A helical minibinder against cilia- and flagella-associated protein 20

The site on cilia- and flagella-associated protein 20 poses a problem of mixed chemistry. Its strands carry arginines close to aromatic and aliphatic side chains, while neighboring loops offer small polar residues and exposed backbone. An arginine can pair with an acid at its tip or pack along its stem, so a binder must balance charge, shape and hydrogen bonding.

Target sequence: MFKNTFQSGFLSILYSIGSKPLQIWDKKVRNGHIKRITDNDIQSLVLEVEGTNVSTTYITCPADPKKTLGIKLPFLVMIIKNLKKYFTFEVQVLDDKNVRRRFRASNYQSTTRVKPFICTMPMRLDDGWNQIQFNLSDFTRRAYGTNYIETLRVQIHANCRIRRVYFSDRLYSEDELPAEFKLYLPVQNKAKQ

Starting binder: NKEKLREALLDFKDKVIEKFGKNQADAIKIFEVEDIIDEILEQEDGEKVEELLKELIEVVLSQ

Predicted structure:
Amino acid sequence: MFKNTFQSGFLSILYSIGSKPLQIWDKKVRNGHIKRITDNDIQSLVLEVEGTNVSTTYITCPADPKKTLGIKLPFLVMIIKNLKKYFTFEVQVLDDKNVRRRFRASNYQSTTRVKPFICTMPMRLDDGWNQIQFNLSDFTRRAYGTNYIETLRVQIHANCRIRRVYFSDRLYSEDELPAEFKLYLPVQNKAKQ
Amino acid sequence: NKEKLREALLDFKDKVIEKFGKNQADAIKIFEVEDIIDEILEQEDGEKVEELLKELIEVVLSQ
Repeated sequence: MFKNTFQSGFLSILYSIGSKPLQIWDKKVRNGHIKRITDNDIQSLVLEVEGTNVSTTYITCPADPKKTLGIKLPFLVMIIKNLKKYFTFEVQVLDDKNVRRRFRASNYQSTTRVKPFICTMPMRLDDGWNQIQFNLSDFTRRAYGTNYIETLRVQIHANCRIRRVYFSDRLYSEDELPAEFKLYLPVQNKAKQ
Repeated sequence: NKEKLREALLDFKDKVIEKFGKNQADAIKIFEVEDIIDEILEQEDGEKVEELLKELIEVVLSQ
């Protein structure tokens, strides 16, 4: 829980090389696995979340379901590998109407659905490693007409490999990223102009 | 009472996951069940809770 801590720049909540990458997370596994393995594309350790049903295999943060993150930084950034399987993730935020709103993104939905407490939306992954950036203030404003206050929970489902999950106070260009963050971006994920 | 409802809904969720959790085709059903349960647990209005309970049953029974 970060609510009463200083928050600027970057705040990492998962790093696959760390000594305890899931220290603040809980795991649920049904017909799958959550394992730290070597990814051949980057020749380094990553966390693999794999399952036959995306809804029943996941990691969730904070580990305690009664606690919340309290992260005010508005950009959620994930470094994840597309496994060419179904993939889902969720983030729950608090808005300025004191309402908890969940955003669920998946690669198997074709349309956005907005309900009072959850918005589900499509997400596409490129082949290989992706840097996925979410402007949580923008999503909250667009979906609900309300202002983002803080992130309460992040939940990442099957199927993916994860290098790092972090929050930031703004979007950083490649040249602005700290060296350790640069080392986690695959070369083959070159963006088209 | 609210605590008894929470326990019953969490037990129900576990049963849905046990029955439908083996197949990817049922992932949307499981997500919908969880989403409705979360909404019920956030709800203060008993009439809205009753509506949501009906919706929950419909989702579970749908094909």

The binder has three helices and meets the target mainly through the second. All structures and outcomes here are a model's predictions, not laboratory measurements. Each round mutates the running best and is compared with it.

Round 1 combines Ile17→Val in the first helix with Phe31→Met in the second, and the design ranks worse. Valine still touches the target's Arg30. The binder's Phe31 lies against the target's Ser55, Thr88, Arg104 and His157, and methionine keeps all but Thr88. A flexible chain may fill this patch less well than a flat ring, although the valine could share the blame.

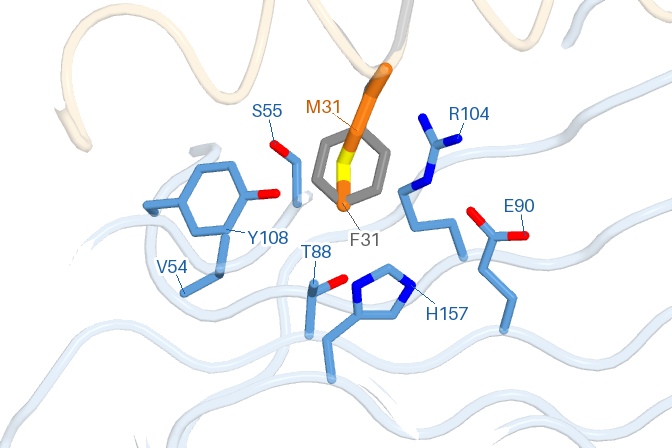
Phe31→Met beside the target's Ser55, Thr88, Arg104 and His157, with the old side chain gray, the new one orange and target residues blue. Here and below, any dashes link polar atoms that lie close in one sampled model; the discussion ignores those that don't recur across predictions.

In round 2, Lys22→Arg and Glu42→Leu leave the ranking about level. Either base at position 22, in the loop after the first helix, only grazes the target's Asn31 and Thr52. Farther along, on the second helix, glutamate brushes the target's Arg100 and leucine finds no lasting partner. Little contact is at stake in either place.

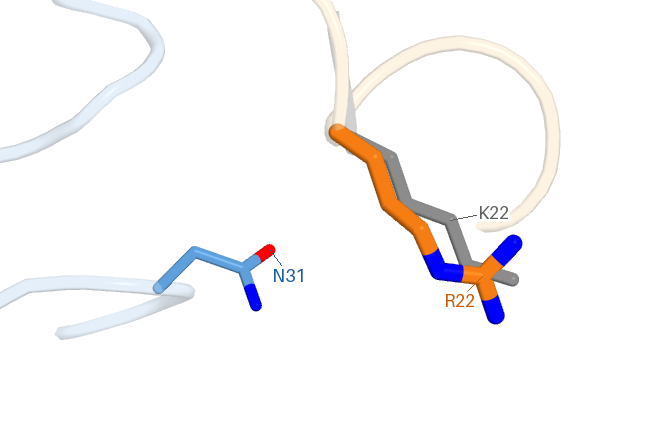
Lys22→Arg near the target's Asn31.

Round 3 tries Asp26→Asn, with no appreciable change in predicted binding. Acid and amide alike sit on the second helix at the fringe of the target's Asn53. The binder's Gly21 gains a backbone hydrogen bond to that residue, without evident benefit.

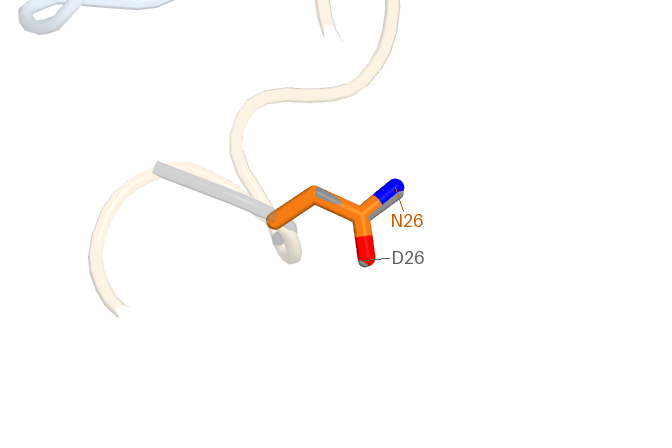
Asp26→Asn, with no target residue close enough to be drawn.

Asp35→Thr, in round 4, is predicted to impair binding. From the middle of the second helix, aspartate forms salt bridges with the target's Arg102 and Arg104, despite the like charge of its Glu90 nearby. Threonine hydrogen-bonds to Arg104 and touches the target's Ile118. In this setting, those neutral contacts seem poor compensation for bridging both arginines.

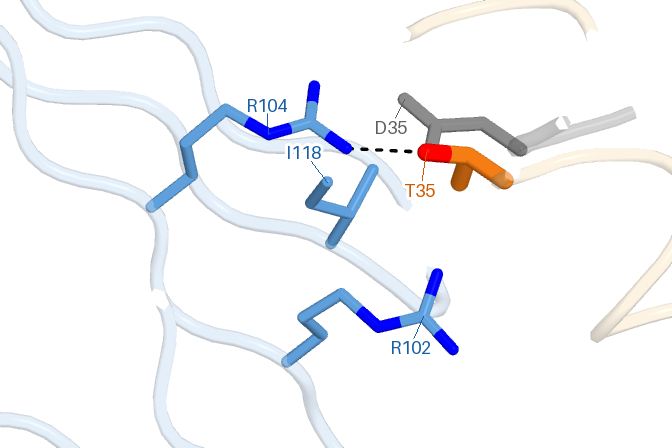
Asp35→Thr beside the target's Arg102, Arg104 and Ile118.

Round 5 brings together Lys22→Met, Glu32→Arg, Asp35→His and Glu42→Leu, and the result ranks worse. Histidine rests on the target's Arg102 and hydrogen-bonds to it, but the salt bridges are gone. Met22 and Leu42 settle against the target's Asn31 and Arg100, respectively, while position 32 loses a faint contact with its Arg113. The binder also gains packing on the target's Thr56 and loses it on Tyr108 and Phe117. Removing the acid at 35 is a plausible cause, though it is not isolated here.

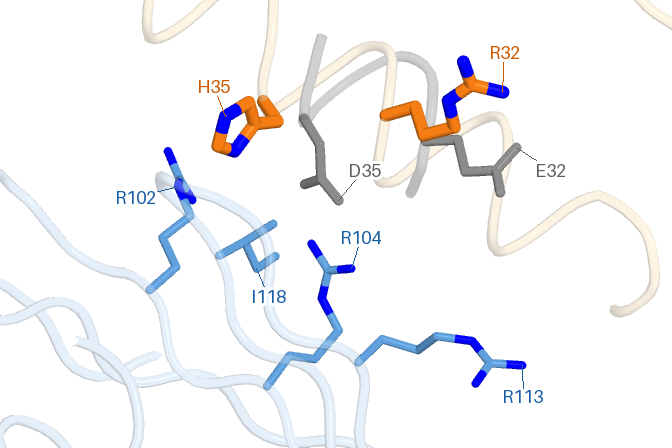
Asp35→His and Glu32→Arg with the target's Arg102, Arg104, Arg113 and Ile118.

The design with Glu18→Lys, in round 6, ranks about the same. This first-helix glutamate has no steady partner, and lysine only skims the target's Arg30. A salt bridge appears between the binder's Glu42 and the target's Arg100, but brings no net gain.

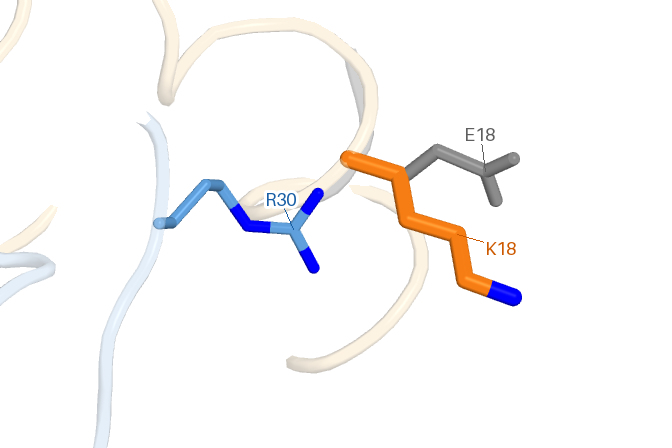
Glu18→Lys near the target's Arg30.

Round 7 makes Glu42→Gln, which is predicted to improve binding. Where glutamate hardly reaches the target's Arg100, glutamine hydrogen-bonds to its backbone and lies against both Arg100 and Phe117. The binder's Asp38 also adds packing on the target's Arg102. An amide can donate a hydrogen bond, as a carboxylate cannot, which may explain the closer fit. Gln42 enters the running best.

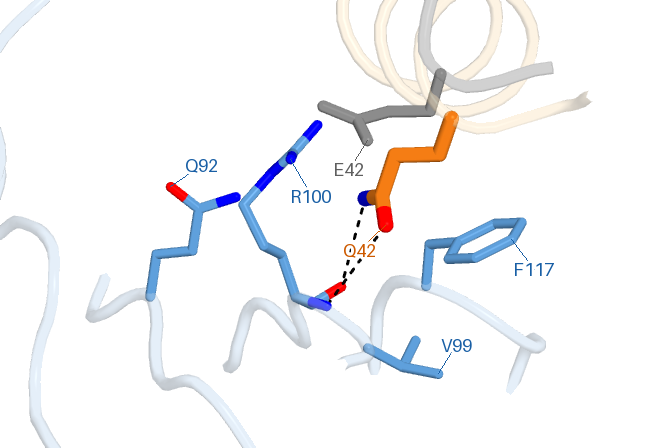
Glu42→Gln among the target's Gln92, Val99, Arg100 and Phe117.

In round 8, Lys2→Arg, Lys22→Asp, Asn23→Asp and Asp38→Trp together rank better. Position 2 stays clear of the target, and position 23 keeps its backbone hydrogen bond to the target's Asn53. Asp22 retains a backbone bond to the target's Thr52 and trades lysine's packing on Asn31 for a salt bridge with Arg30. On the second helix, tryptophan spreads across the target's Gln92, Arg100, Arg102, Phe117 and Ile118.

There are costs: the binder's positions 35 and 38 both lose their salt bridges to the target's Arg102, and Gln42 loses its hydrogen bond. The new loop charge or the broad indole surface could outweigh these, but their shares cannot be separated. All four mutations are carried forward.

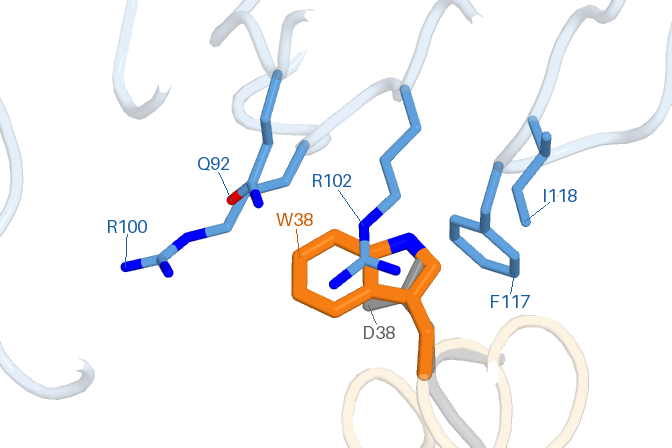
Asp38→Trp against the target's Gln92, Arg100, Arg102, Phe117 and Ile118.

Round 9, Val49→Ile, makes no real difference to the ranking. Neither side chain at this third-helix position has a steady contact with the target.

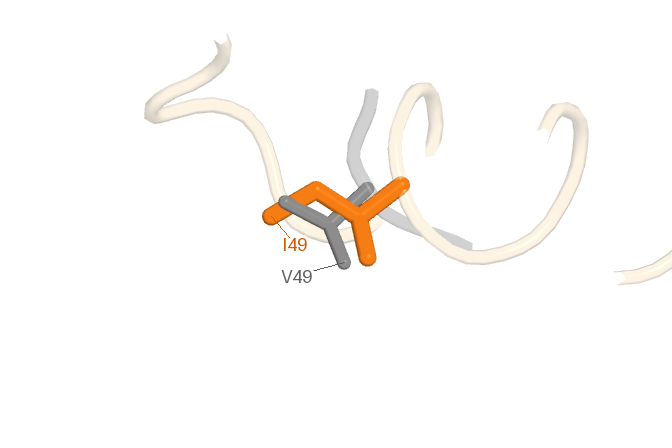
Val49→Ile, with no target residue within drawing range.

Round 10 introduces Glu18→Asp, Phe20→Leu, Asp22→Asn and Gln42→Tyr, and predicted binding holds steady. Asp18 keeps the salt bridge that Glu18 now makes with the target's Arg30, though not its backbone bond. Asn22 meets the same arginine by hydrogen bonding and packing instead of charge. Leu20 loses a backbone bond to the target's Asn53, tyrosine lies on its Arg100 rather than Phe117, and the binder's Asp35 regains its bridge to Arg102. Gains and losses may cancel, and a charge at 22 appears dispensable in this combination.

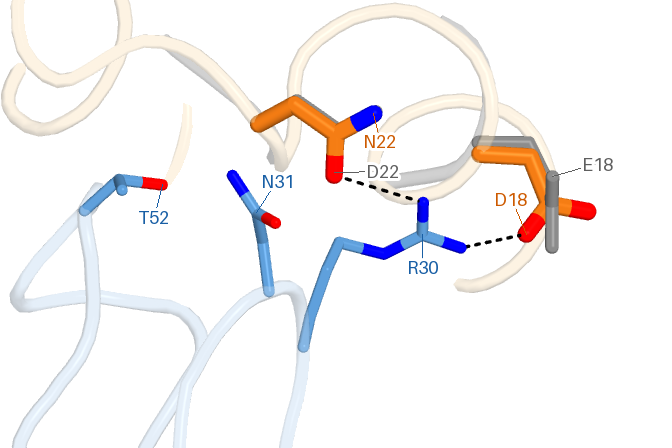
Asp22→Asn and Glu18→Asp near the target's Arg30, Asn31 and Thr52.

With Phe20→Leu and Asp35→Leu, round 11 also ranks about level. Leu35 keeps contact with the target's Ile118, giving up both the salt bridge to Arg104 and the unfavorable closeness of an acid to Glu90. The backbone at position 20 switches from the target's Asn53 to Arg30, which gains further backbone bonds while losing its ties to the binder's Glu18. Unlike in round 4, removing Asp35 has no visible cost. Perhaps, with Trp38 present and the Arg102 bridge already absent, there is less to lose, though leucine's packing or the rearranged loop could also compensate.

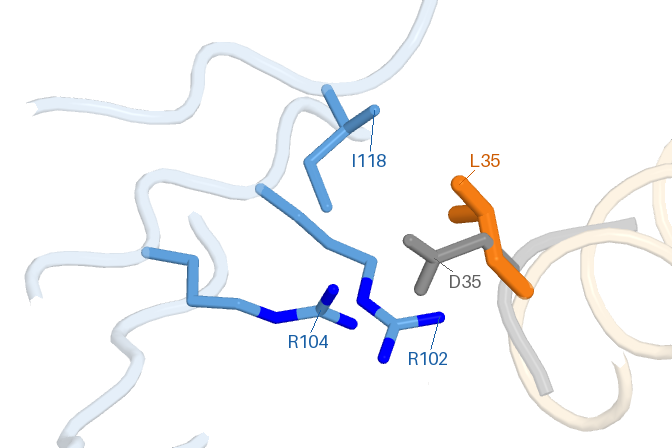
Asp35→Leu beside the target's Arg102, Arg104 and Ile118.

Round 12 pairs Trp38→Asp with Gln42→Arg and is predicted to improve binding. The broad tryptophan contact disappears, but the binder's Asp38 and Asp35 both bridge to the target's Arg102 again. Where glutamine rests only on the target's Phe117, arginine also lies along Arg100 and hydrogen-bonds to its backbone. This puts a positive charge near the target's Arg100 and Arg102, a repulsion that the neighboring binder acids may soften. Both mutations join the running best.

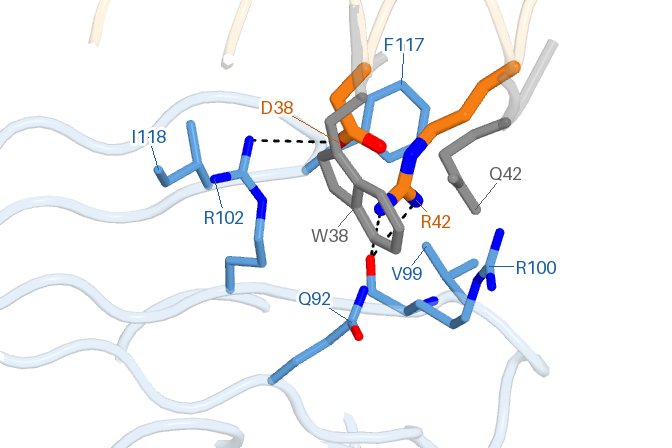
Trp38→Asp and Gln42→Arg with the target's Gln92, Arg100, Arg102 and Phe117.

Glu18→Gln, in round 13, neither raises nor lowers the ranking appreciably. The salt bridge to the target's Arg30 goes, while the backbone hydrogen bond stays. As in round 6, the charge at this position seems to matter little.

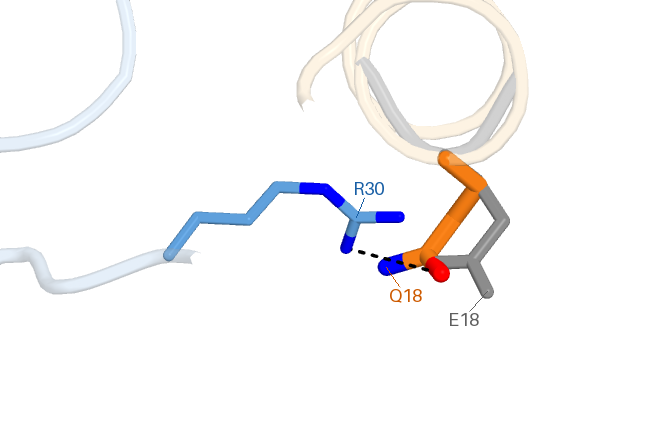
Glu18→Gln beside the target's Arg30.

Round 14 tests Phe12→Leu with Asp38→Trp, and predicted binding is essentially unchanged. Position 12, in the first helix, stays out of the interface. Tryptophan replaces a salt bridge with packing on the target's Arg100, Arg102 and Phe117, while the binder's Arg42 loses its hydrogen bond and its contact with Phe117. As in round 8, the indole seems to compete with residue 42 for the same surface, so its extra contact comes at a price.

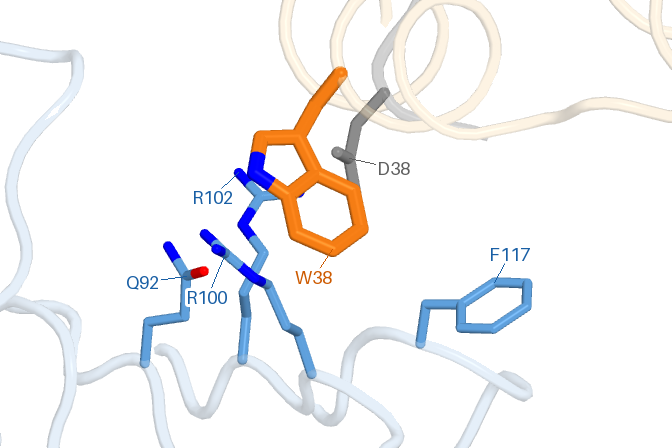
Asp38→Trp near the target's Gln92, Arg100, Arg102 and Phe117.

In round 15, Asp26→Tyr ranks about the same. Even this much larger side chain only brushes the target's Asn53, supporting the view that position 26 is peripheral.

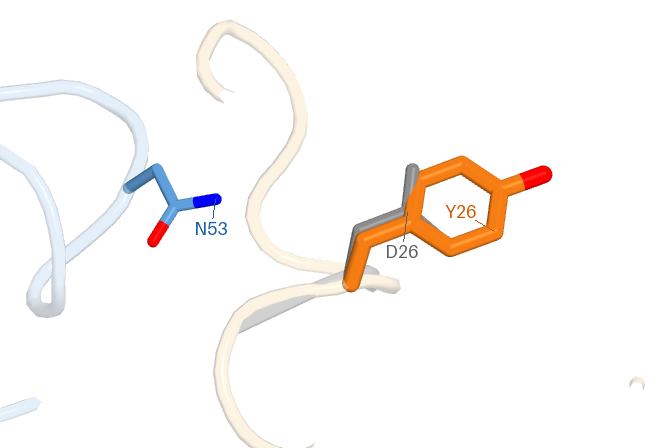
Asp26→Tyr near the target's Asn53.

Round 16 combines Asp23→Asn with Arg42→Ala and is predicted to impair binding. Position 23 keeps its backbone bond to the target's Asn53. Alanine still touches the target's Phe117 but neither packs against Arg100 nor bonds to its backbone, and the binder's Ile17 slips off the target's Thr56. Shortening residue 42 is the likelier cause, even though it removes a repulsion, but a contribution from the loop mutation cannot be excluded.

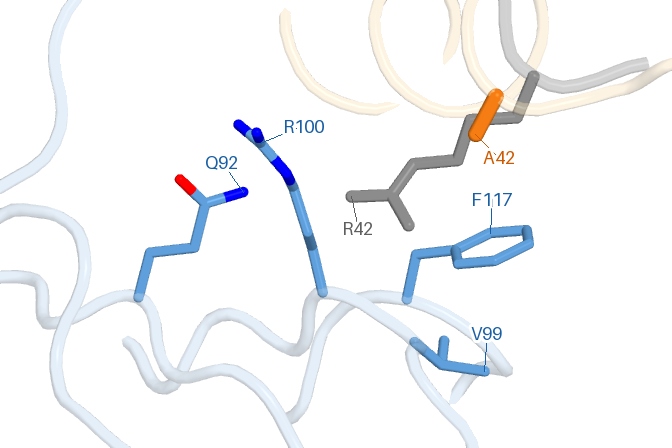
Arg42→Ala among the target's Gln92, Val99, Arg100 and Phe117.

Glu58→Arg, in round 17, leaves the ranking where it is. The charge reversal falls on the third helix, where neither residue steadily engages the target.

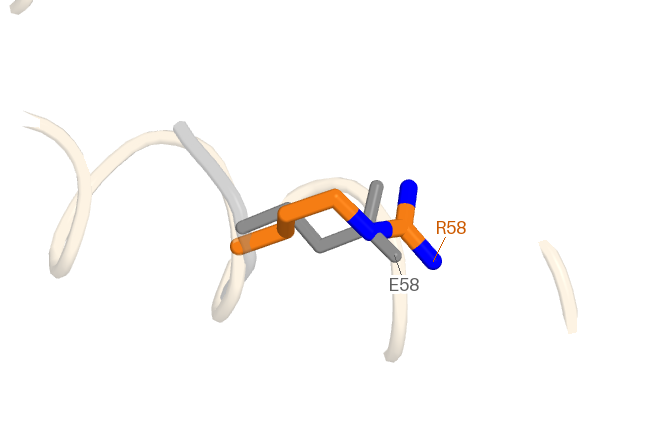
Glu58→Arg, with no target residue near enough to be shown.

The best design overall is that of round 12, which ranks far better than the start and has a confidently predicted interface. It carries Lys2→Arg, Lys22→Asp, Asn23→Asp and Glu42→Arg, with position 38 back at its original aspartate.

Final binder: NREKLREALLDFKDKVIEKFGDDQADAIKIFEVEDIIDEILRQEDGEKVEELLKELIEVVLSQ

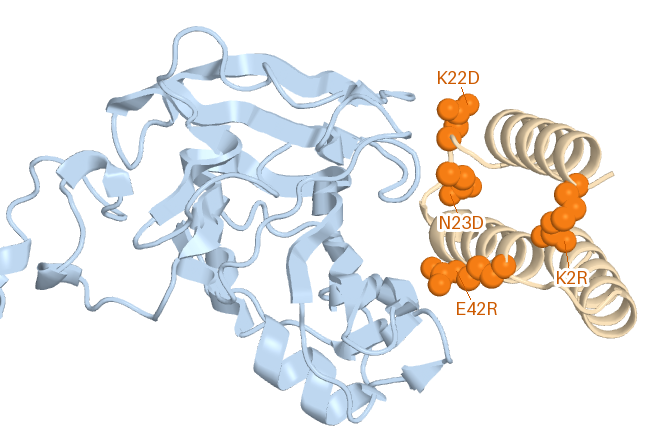
The whole final complex, with the target pale blue, the binder pale orange and the side chains that differ from the start as orange spheres.

Against this target, the predictions favor a second helix that combines packing with well-placed acids. The binder's Phe31 covers the patch around the target's Thr88, Arg104 and His157, and methionine there, tested only with another mutation, ranks worse. Aspartates at binder positions 35 and 38 pair with the target's Arg102, and Asp35 also with Arg104. Threonine at 35 is best avoided and histidine is suspect, whereas leucine is tolerated in a design containing Trp38. Tryptophan at 38 is workable but offers no evident advantage once Arg42 is present.

At binder position 42, the predictions favor a long hydrogen-bond donor, glutamine or arginine, that can reach the backbone of the target's Arg100 and lie against Phe117. Glutamate ranks worse than glutamine despite the positive surroundings, and alanine appears too short.

At the other end of the interface, the favored design holds the target's Thr52, Asn53, Val54 and Thr56 through hydrogen bonds involving backbone atoms, made by binder residues 20 to 24. An acid or possibly an amide at 22 suits the target's Arg30. The binder's Gln24, Ile28, Ile30 and Glu39 add contacts but are never varied, so their preferences remain unknown. The mutations tried at binder positions 18, 26, 49 and 58 bring no predicted gain.